# A nanobody against archaeal Rpo11

The target was the archaeal DNA-directed RNA polymerase subunit Rpo11.

Target sequence: MSREGKTLRLGLKNHSTTIIEPLIQELNQNEDVEYCRYIVDHPDLDDPYLEVRVRNGTPEEALKKASAAVGEYFSSISE

Starting nanobody, numbered sequentially rather than by an antibody scheme: ELQLVESGGGLVQAGGSLTVSCAASGRTFIILFMGWSRQAPGKERELVAGIAADGRTYYADTVKGRFTISRDNAKNTLYLQMNSLKPEDTAMYYCAALAIGLPPILSEYWGQGTQVTVSG

Structure prediction before any mutation:
């Protein structure tokens, strides 16, 4: 799981789909982001990951901008 | 791996002020979001305040105007300034983070909590 040029593969651990959906949606709305995809190469063996590719800047910068989208997730884990 | 350690809890009189801190330590991380949740006995855990990597803040309606979240990036420390405290603010306060480590894996992390008790 690594970065290669304009593309970052970001492993997912200790997560729920609730936190990942808003993050993906925010990333795909960013004009500097070419795409963000949720990928499972082998459903029985592999953990999922996000693939984030940018037109400008770095994937890490785009992730920081999208970080506000996760605030609702922390509210939902009050149970 | 990221570790979160809260401190600064204690007993305070109603109307008083208290600052709780959360020190983040470990290998280099990209921290996307940090926040404070609280849980009183018999109640559900409530996100009280949060701050995103881009600086945007979040506050629960129950604490708006009284609590202020801030982060010292040089010290990797999150603060919650709590003013005009009420007995209803009595709870265990937990620090939480959503962060990316090396290798780049997105994970959520929680501290052990610090107790805040508001009397009177």
């Amino acid at each position: 799981m690594s970065r290669e040029g304009k593309t970052l593969r970001l492993g997912l651990k200790n997560h729920s789909t609730t936190i990942i959906e808003p993050l993906i949606q925010e990333l795909n709305q960013n004009e500097d982001v070419e795409y963000c995809r949720y990928i499972v190469d082998h459903p029985d063996l592999d953990d999922p990951y996000l693939e984030v590719r940018v037109r400008n800047g770095t994937p890490e910068e785009a992730l920081k901008k999208a970080s506000a989208a996760v605030g609702e997730y922390f509210s939902s884990i009050s149970e | 791996e990221l570790q979160l350690v809260e401190s600064g809890g204690g007993l305070v009189q109603a109307g008083g002020s208290l600052t709780v801190s959360c020190a983040a330590s470990g290998r280099t991380f990209i921290i996307l979001f940090m926040g404070w949740s609280r849980q009183a006995p018999g109640k559900e855990r409530e996100l009280v305040a949060g701050i995103a990597a881009d600086g945007r803040t979040y506050y629960a309606d129950t604490v708006k105007g009284r609590f202020t979240i801030s982060r010292d990036n040089a010290k990797n420390t999150l603060y919650l300034q709590m003013n005009s405290l009420k007995p209803e603010d009595t709870a265990m306060y937990y620090c939480a983070a959503l962060a990316i480590g090396l290798p780049p894996i997105l994970s959520e992390y929680w501290g052990q909590g610090t107790q805040v008790t508001v009397s009177g």

All structures and binding effects described here were computed, not measured.

## CDR3 and the target strand

The first candidate combined Ala53→Pro, Pro104→Asn and Leu106→Ile. In CDR2, Ala53 touched target Lys64 and made a backbone hydrogen bond to Ser67. In CDR3, Pro104 lay against target Met1 and Leu8, Leu106 against target Leu10 and Leu12, and both hydrogen-bonded backbone to backbone with target Gly11.

The mutations were expected to weaken binding greatly. No reliable complex emerged, so the cause could not be traced.

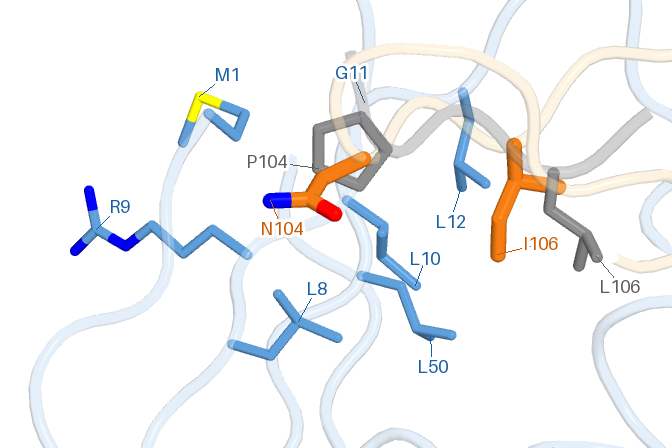
Leu106→Ile and Pro104→Asn near target Met1 and Leu8 through Leu12, with old side chains gray, new ones orange and target residues blue. Here and below, any dashes link polar atoms that lie close in one sampled model; the text goes by what most predictions agree on, which may be fewer bonds.

Next came Asp54→Gly and Pro104→Gly, replacing an aspartate that only grazed the target helix around Lys64 and the proline beside target Met1. With these built in, the target was predicted to find the nanobody a far looser partner. Its placement became uncertain, perhaps because the glycines made both loops too flexible.

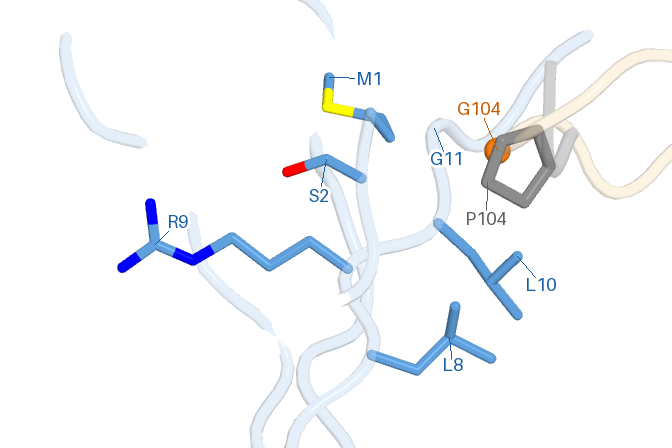
Pro104→Gly beside target Met1, Leu8 and Gly11.

Phe29→Tyr and Pro104→Leu changed the same proline and a CDR1 phenylalanine that had no consistent contact. This variant showed improved predicted binding and became the current lead. Tyr29 packed against target Glu60 and hydrogen-bonded to it, presumably through the added hydroxyl. Leu104 met target Met1 and Ser2 while keeping the bond to Gly11. Either mutation, or both, could have supplied the gain.

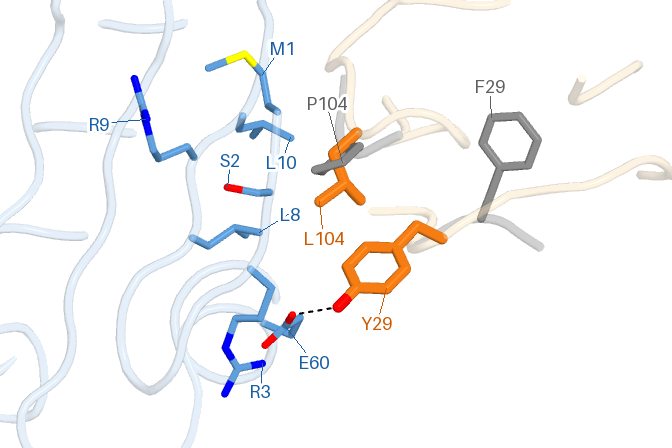
Pro104→Leu and Phe29→Tyr with target Met1, Ser2 and Glu60.

## The loops across helix and strand

Tyr29→Lys and Ala53→Trp replaced the partner of target Glu60 and the alanine against target Lys64 and Ser67. So edited, the nanobody was predicted to bind far less strongly than the current lead, and it found no convincing position. Lysine could in principle pair with glutamate, but tryptophan may have been too large so close to the helix.

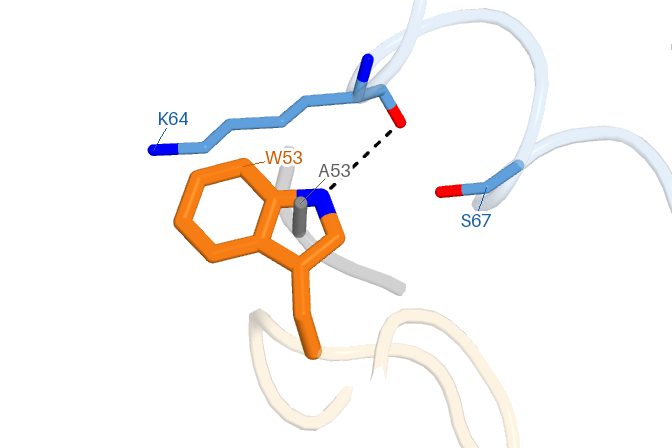
Ala53→Trp beside target Lys64 and Ser67.

Another candidate carried Leu32→Asp, Leu106→Thr and Glu108→Tyr. Leu32 had rested on target Leu63 and Lys64, Leu106 on target Leu10 and Leu12, and Glu108 on target His15. The predicted direction for binding was steeply downward. There was no dependable structure, though putting charged or polar groups against target leucines was probably costly.

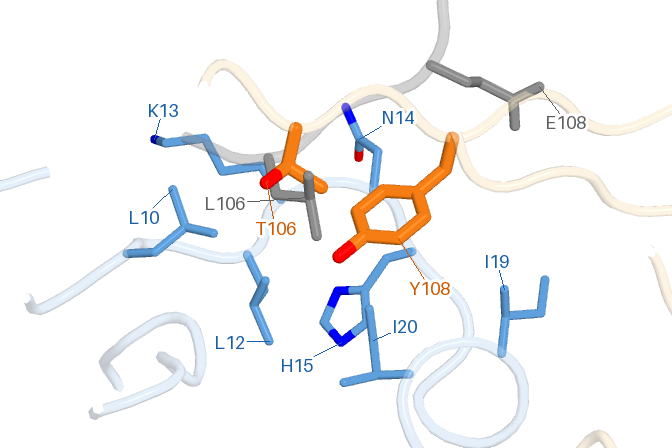
Glu108→Tyr and Leu106→Thr near target Leu10, Leu12 and His15.

Tyr29→Leu, Ile105→Val and Ser107→Gly altered the tyrosine at target Glu60 and two residues lying against target Lys13. Together they were expected to weaken binding sharply. Val105 kept its neighbors, Gly107 scarcely reached target Lys13, and Leu29 made no lasting contact. Losing the tyrosine's hydrogen bond and packing was a plausible cause.

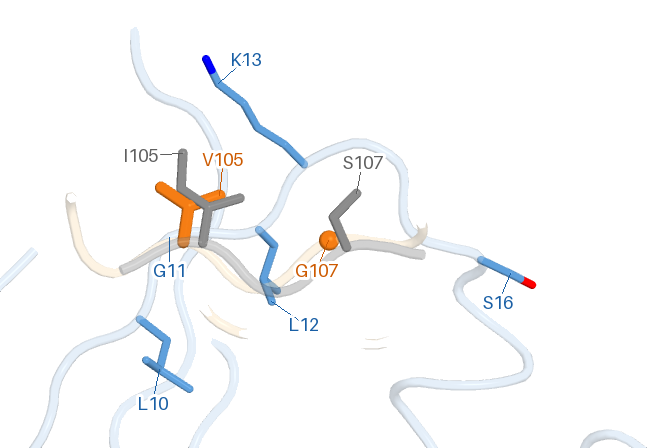
Ile105→Val and Ser107→Gly along target Gly11 through Lys13.

Tyr29→Asn with Ser107→Gln again changed contacts with target Glu60 and Lys13. The target was predicted to find this a looser partner. Gln107 still met target Lys13 and Leu104 gained target Leu8, but Asn29 lost contact, probably being too short to reach the glutamate.

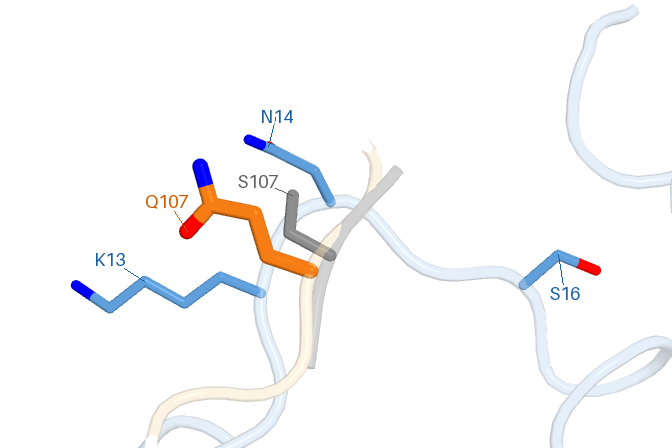
Ser107→Gln near target Lys13, Asn14 and Ser16.

Phe33→His and Leu106→His replaced the ring against target Gly71 and Phe74 and the leucine against target Leu10 and Leu12. The variant showed greatly reduced computed binding, with no trustworthy arrangement of the two proteins. Histidine was likely too polar for one or both hydrophobic patches.

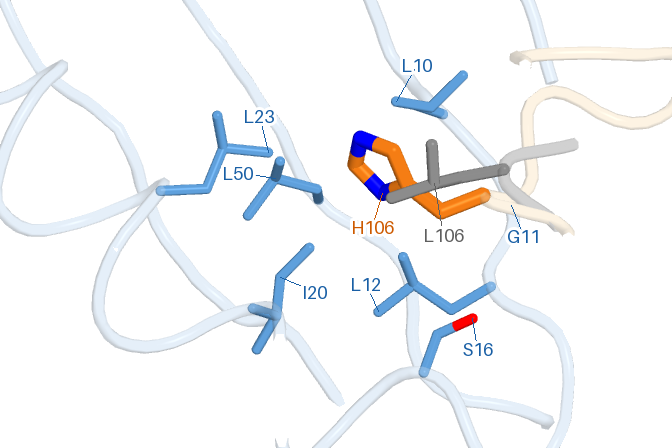
Leu106→His, overlaid on the earlier design's pose, among target Leu10, Leu12, Ile20 and Leu23.

Tyr29→Phe and Leu104→Gly removed the hydroxyl near target Glu60 and the side chain against target Met1 and Ser2. With these mutations, the nanobody was predicted to bind much less strongly. Phe29 touched target Met1 and Glu60 without a hydrogen bond. Gly104 kept only its bond to target Gly11, while Pro103 gained a backbone bond to target Met1. Backbone pairing apparently could not replace the lost side-chain interactions.

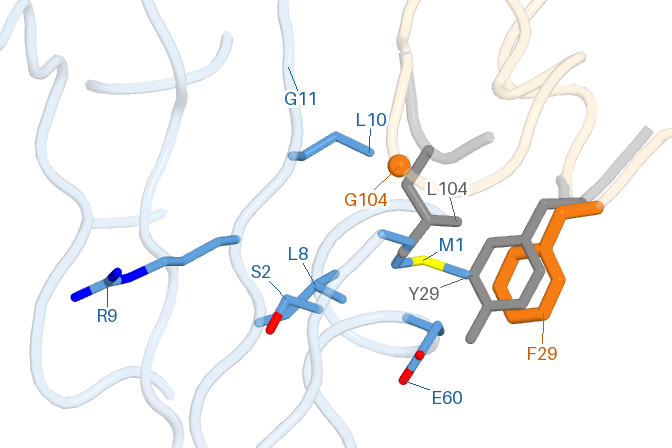
Leu104→Gly and Tyr29→Phe with target Met1, Ser2, Gly11 and Glu60.

Leu104→Ile and Ser107→Leu changed that same leucine and the serine against target Lys13. Predicted binding went a long way down, and the docking was unreliable. Isoleucine branches nearer the backbone than leucine and may have fitted poorly, but its effect was not isolated.

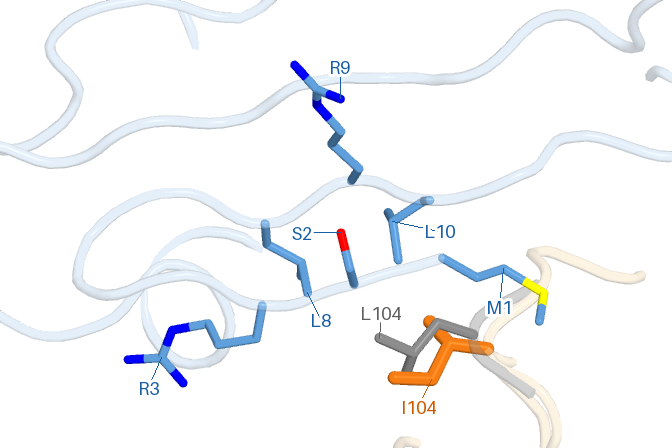
Leu104→Ile near target Met1, Ser2 and Leu8.

Ala52→Leu and Ile105→Leu followed. Ala52 sat against target Ser67 and Ala68, and Ile105 against target Gly11 and Lys13. The pair was expected to weaken binding severely. No well-defined complex remained to explain why.

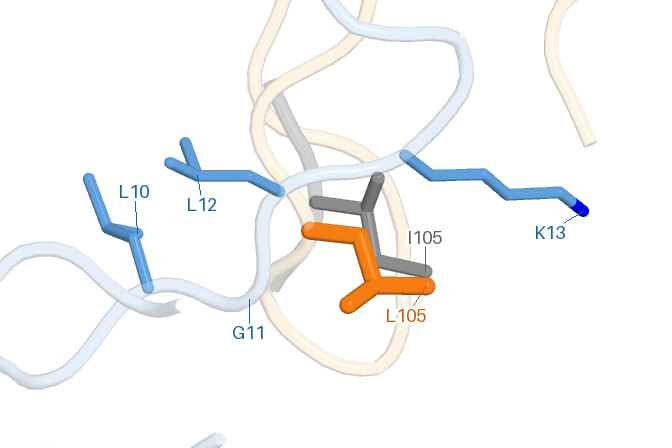
Ile105→Leu along target Leu10 through Lys13.

## The hydrophobic surface and its rim

Ala96→Phe enlarged a residue with no stable contact in the current lead, while Ile105→Ser shrank the one over target Gly11 and Lys13. The target was predicted to find an essentially unchanged partner, and neither mutation was kept. Phe96 reached target Phe74, and Ser105 retained the isoleucine's neighbors. Both may have been neutral, or their effects may have cancelled.

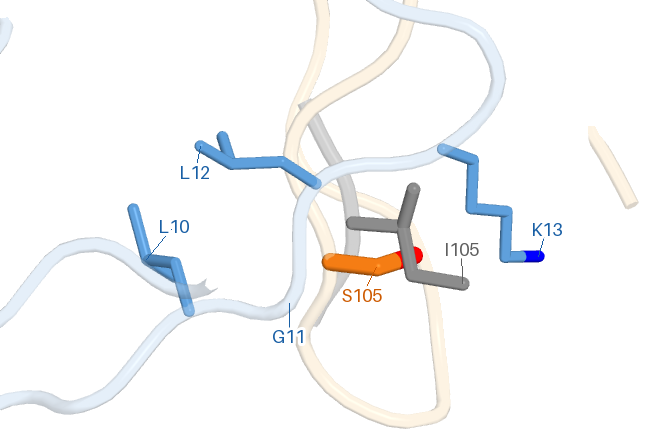
Ile105→Ser beside target Gly11 and Lys13.

Ile30→Leu, Leu106→Ile and Ser107→Gly came together. Ile30 had touched target Glu60 and Lys64, Leu106 target Leu10 and Leu12, and Ser107 target Lys13. The variant showed improved modelled binding and became the current lead.

Leu30 rested on target Lys64. Ile106 packed against target Leu10 and Ile20, keeping backbone bonds to Gly11 and Lys13. Gly107 only brushed target Lys13, but the binder's Glu108 and Tyr109 now engaged that lysine, suggesting that CDR3 had settled more favorably. Ile106 and Gly107 had each appeared in a much poorer candidate, so a losing combination need not condemn every member.

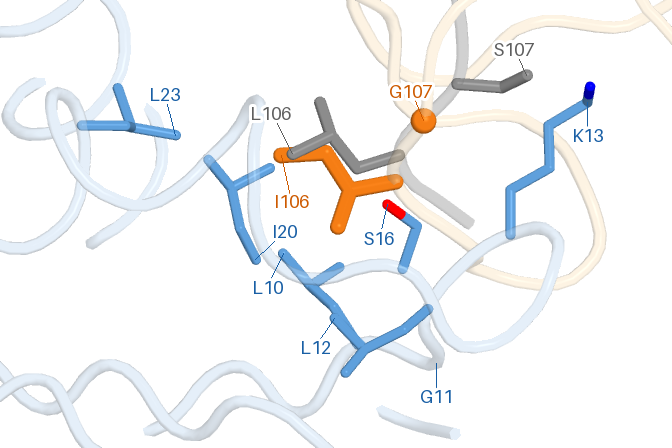
Leu106→Ile and Ser107→Gly with target Leu10, Lys13 and Ile20.

## CDR1, CDR2 and the helical face

Arg56→Lys and Tyr58→Ile replaced an arginine skimming target Ala68 and a tyrosine against target Glu72 and Ser75. The edited nanobody was predicted to bind about as strongly, so the current lead stood. Lys56 formed a salt bridge with target Glu72, and Ile58 met target Gly71 and Ser75. Surface charge pairs often barely repay the cost of shedding water, which may have applied here.

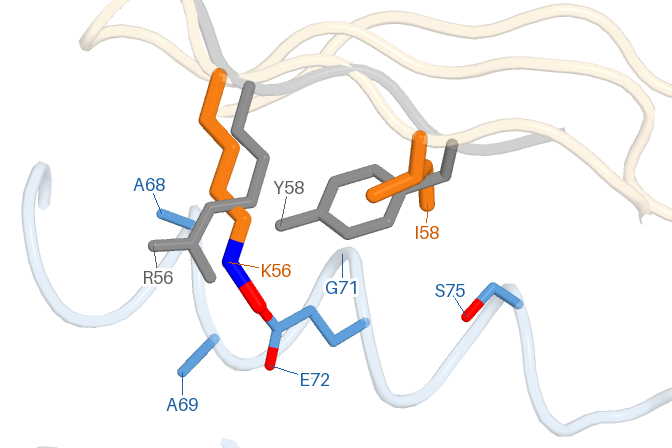
Tyr58→Ile and Arg56→Lys near target Gly71, Glu72 and Ser75.

Leu32→Trp and Tyr58→Ala changed that tyrosine and the leucine that touched target Leu63 and made a backbone bond to Ser67. The computed direction was sharply downward, with no credible binding geometry. Tryptophan may have crowded the helix, while alanine probably gave up packing.

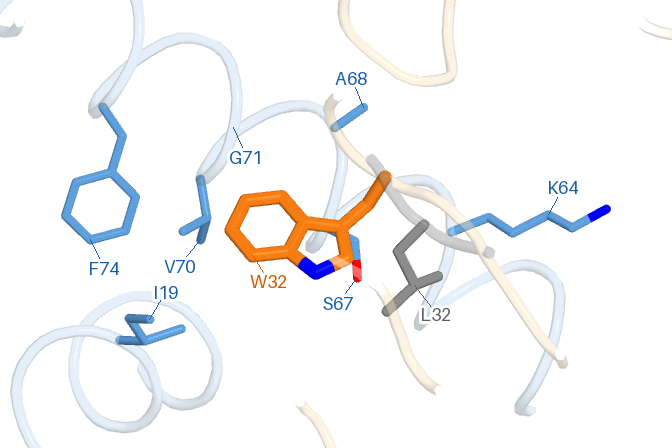
Leu32→Trp near target Lys64, Ser67 and Val70.

Ala52→Tyr, Ile100→Val and Ile105→Ala altered residues touching target Ala68, Leu10 and Gly11 through Lys13, respectively. They were expected to weaken binding. Tyr52 spread over target Ser67, Ala68 and Gly71, and Val100 kept target Leu10. However, Ala105 touched only target Gly11, and Ile106 lost target Ile20. Looser packing here may have outweighed contacts gained elsewhere.

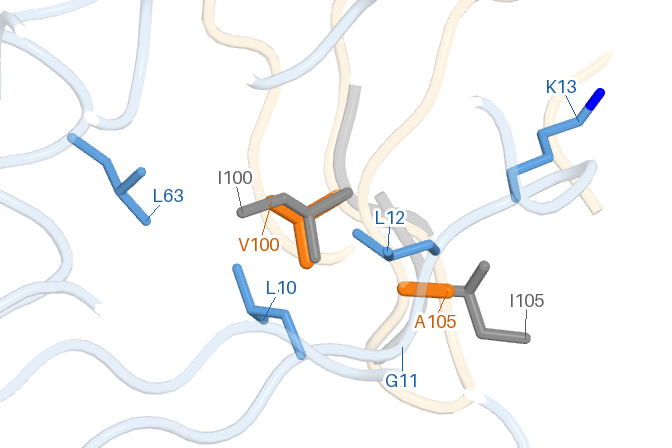
Ile105→Ala and Ile100→Val with target Leu10 through Lys13 and Leu63.

Leu30→Gln and Ile100→Trp replaced the side chains against target Lys64 and Leu10. The target was predicted to find this a much looser partner. Gln30 hardly touched target Lys64, Trp100 spanned target Leu10 and Glu60, and the nanobody shifted. Despite new CDR3 contacts, Tyr29 lost target Glu60 and Leu32 lost target Leu63, so the bulky indole may have displaced CDR1.

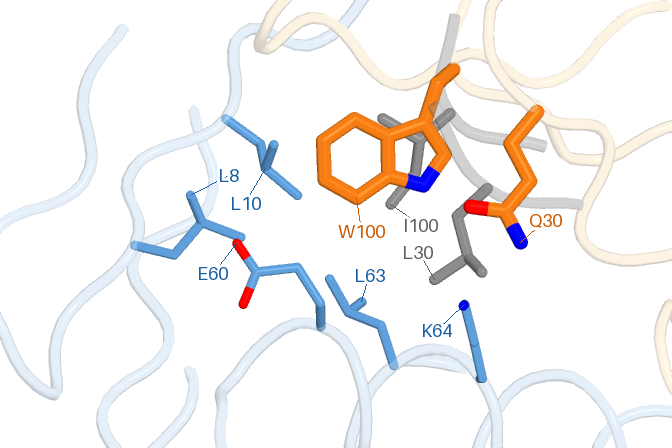
Ile100→Trp and Leu30→Gln with target Leu10, Glu60 and Lys64.

Thr28→Ile and Thr57→Ile changed two residues without persistent target contacts. The variant showed improved predicted binding and became the current lead. Neither isoleucine engaged the target consistently either, so the contacts did not explain the gain.

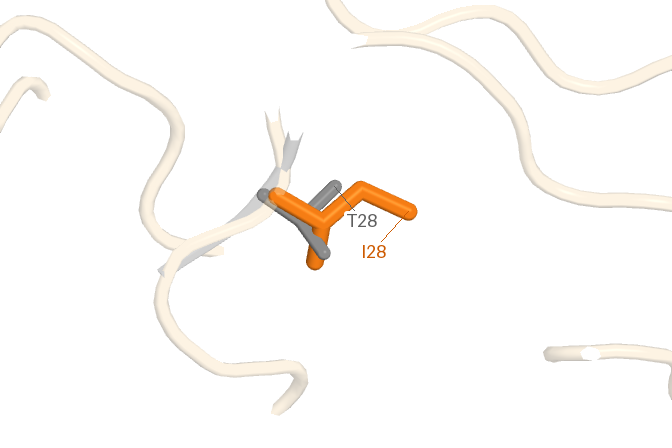
Thr28→Ile, with no target residue near enough to be drawn.

## The whole interface

That candidate was the best overall, with far better predicted binding than the start and a confidently modelled interface. It carried Thr28→Ile, Phe29→Tyr, Ile30→Leu, Thr57→Ile, Pro104→Leu, Leu106→Ile and Ser107→Gly.

Final sequence: ELQLVESGGGLVQAGGSLTVSCAASGRIYLILFMGWSRQAPGKERELVAGIAADGRIYYADTVKGRFTISRDNAKNTLYLQMNSLKPEDTAMYYCAALAIGLPLIIGEYWGQGTQVTVSG

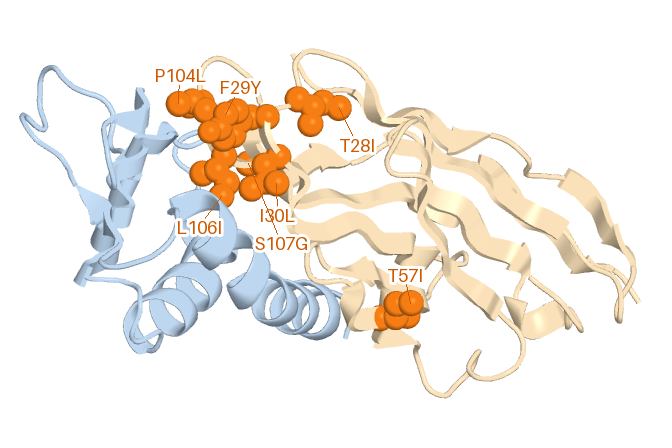
The final complex, with the target pale blue, the binder pale orange and side chains that differ from the start as orange spheres.

The predictions favor a binder whose CDR3 backbone pairs with target Gly11 and Lys13, supported by aliphatic side chains: Leu104 against target Met1 and Ser2, Ile100 against target Leu10, and Ile106 against target Leu10 and Ile20. Along the helix, they favor Tyr29 hydrogen-bonding to target Glu60, leucines at 30 and 32, and small residues at 52 and 53, with Phe33, Leu47 and Trp110 surrounding target Phe74. Isoleucines at 28 and 57 were favored as a pair, for unclear reasons.

Because mutations always came in groups, the cautions are tentative. The predictions argue against replacing the binder's Tyr29, placing polar or charged residues at 32, 33 or 106, using glycine at 104, or putting tryptophan at 32, 53 or 100. They favor keeping both the strand pairing and the helix contacts over adding new contacts at the expense of either.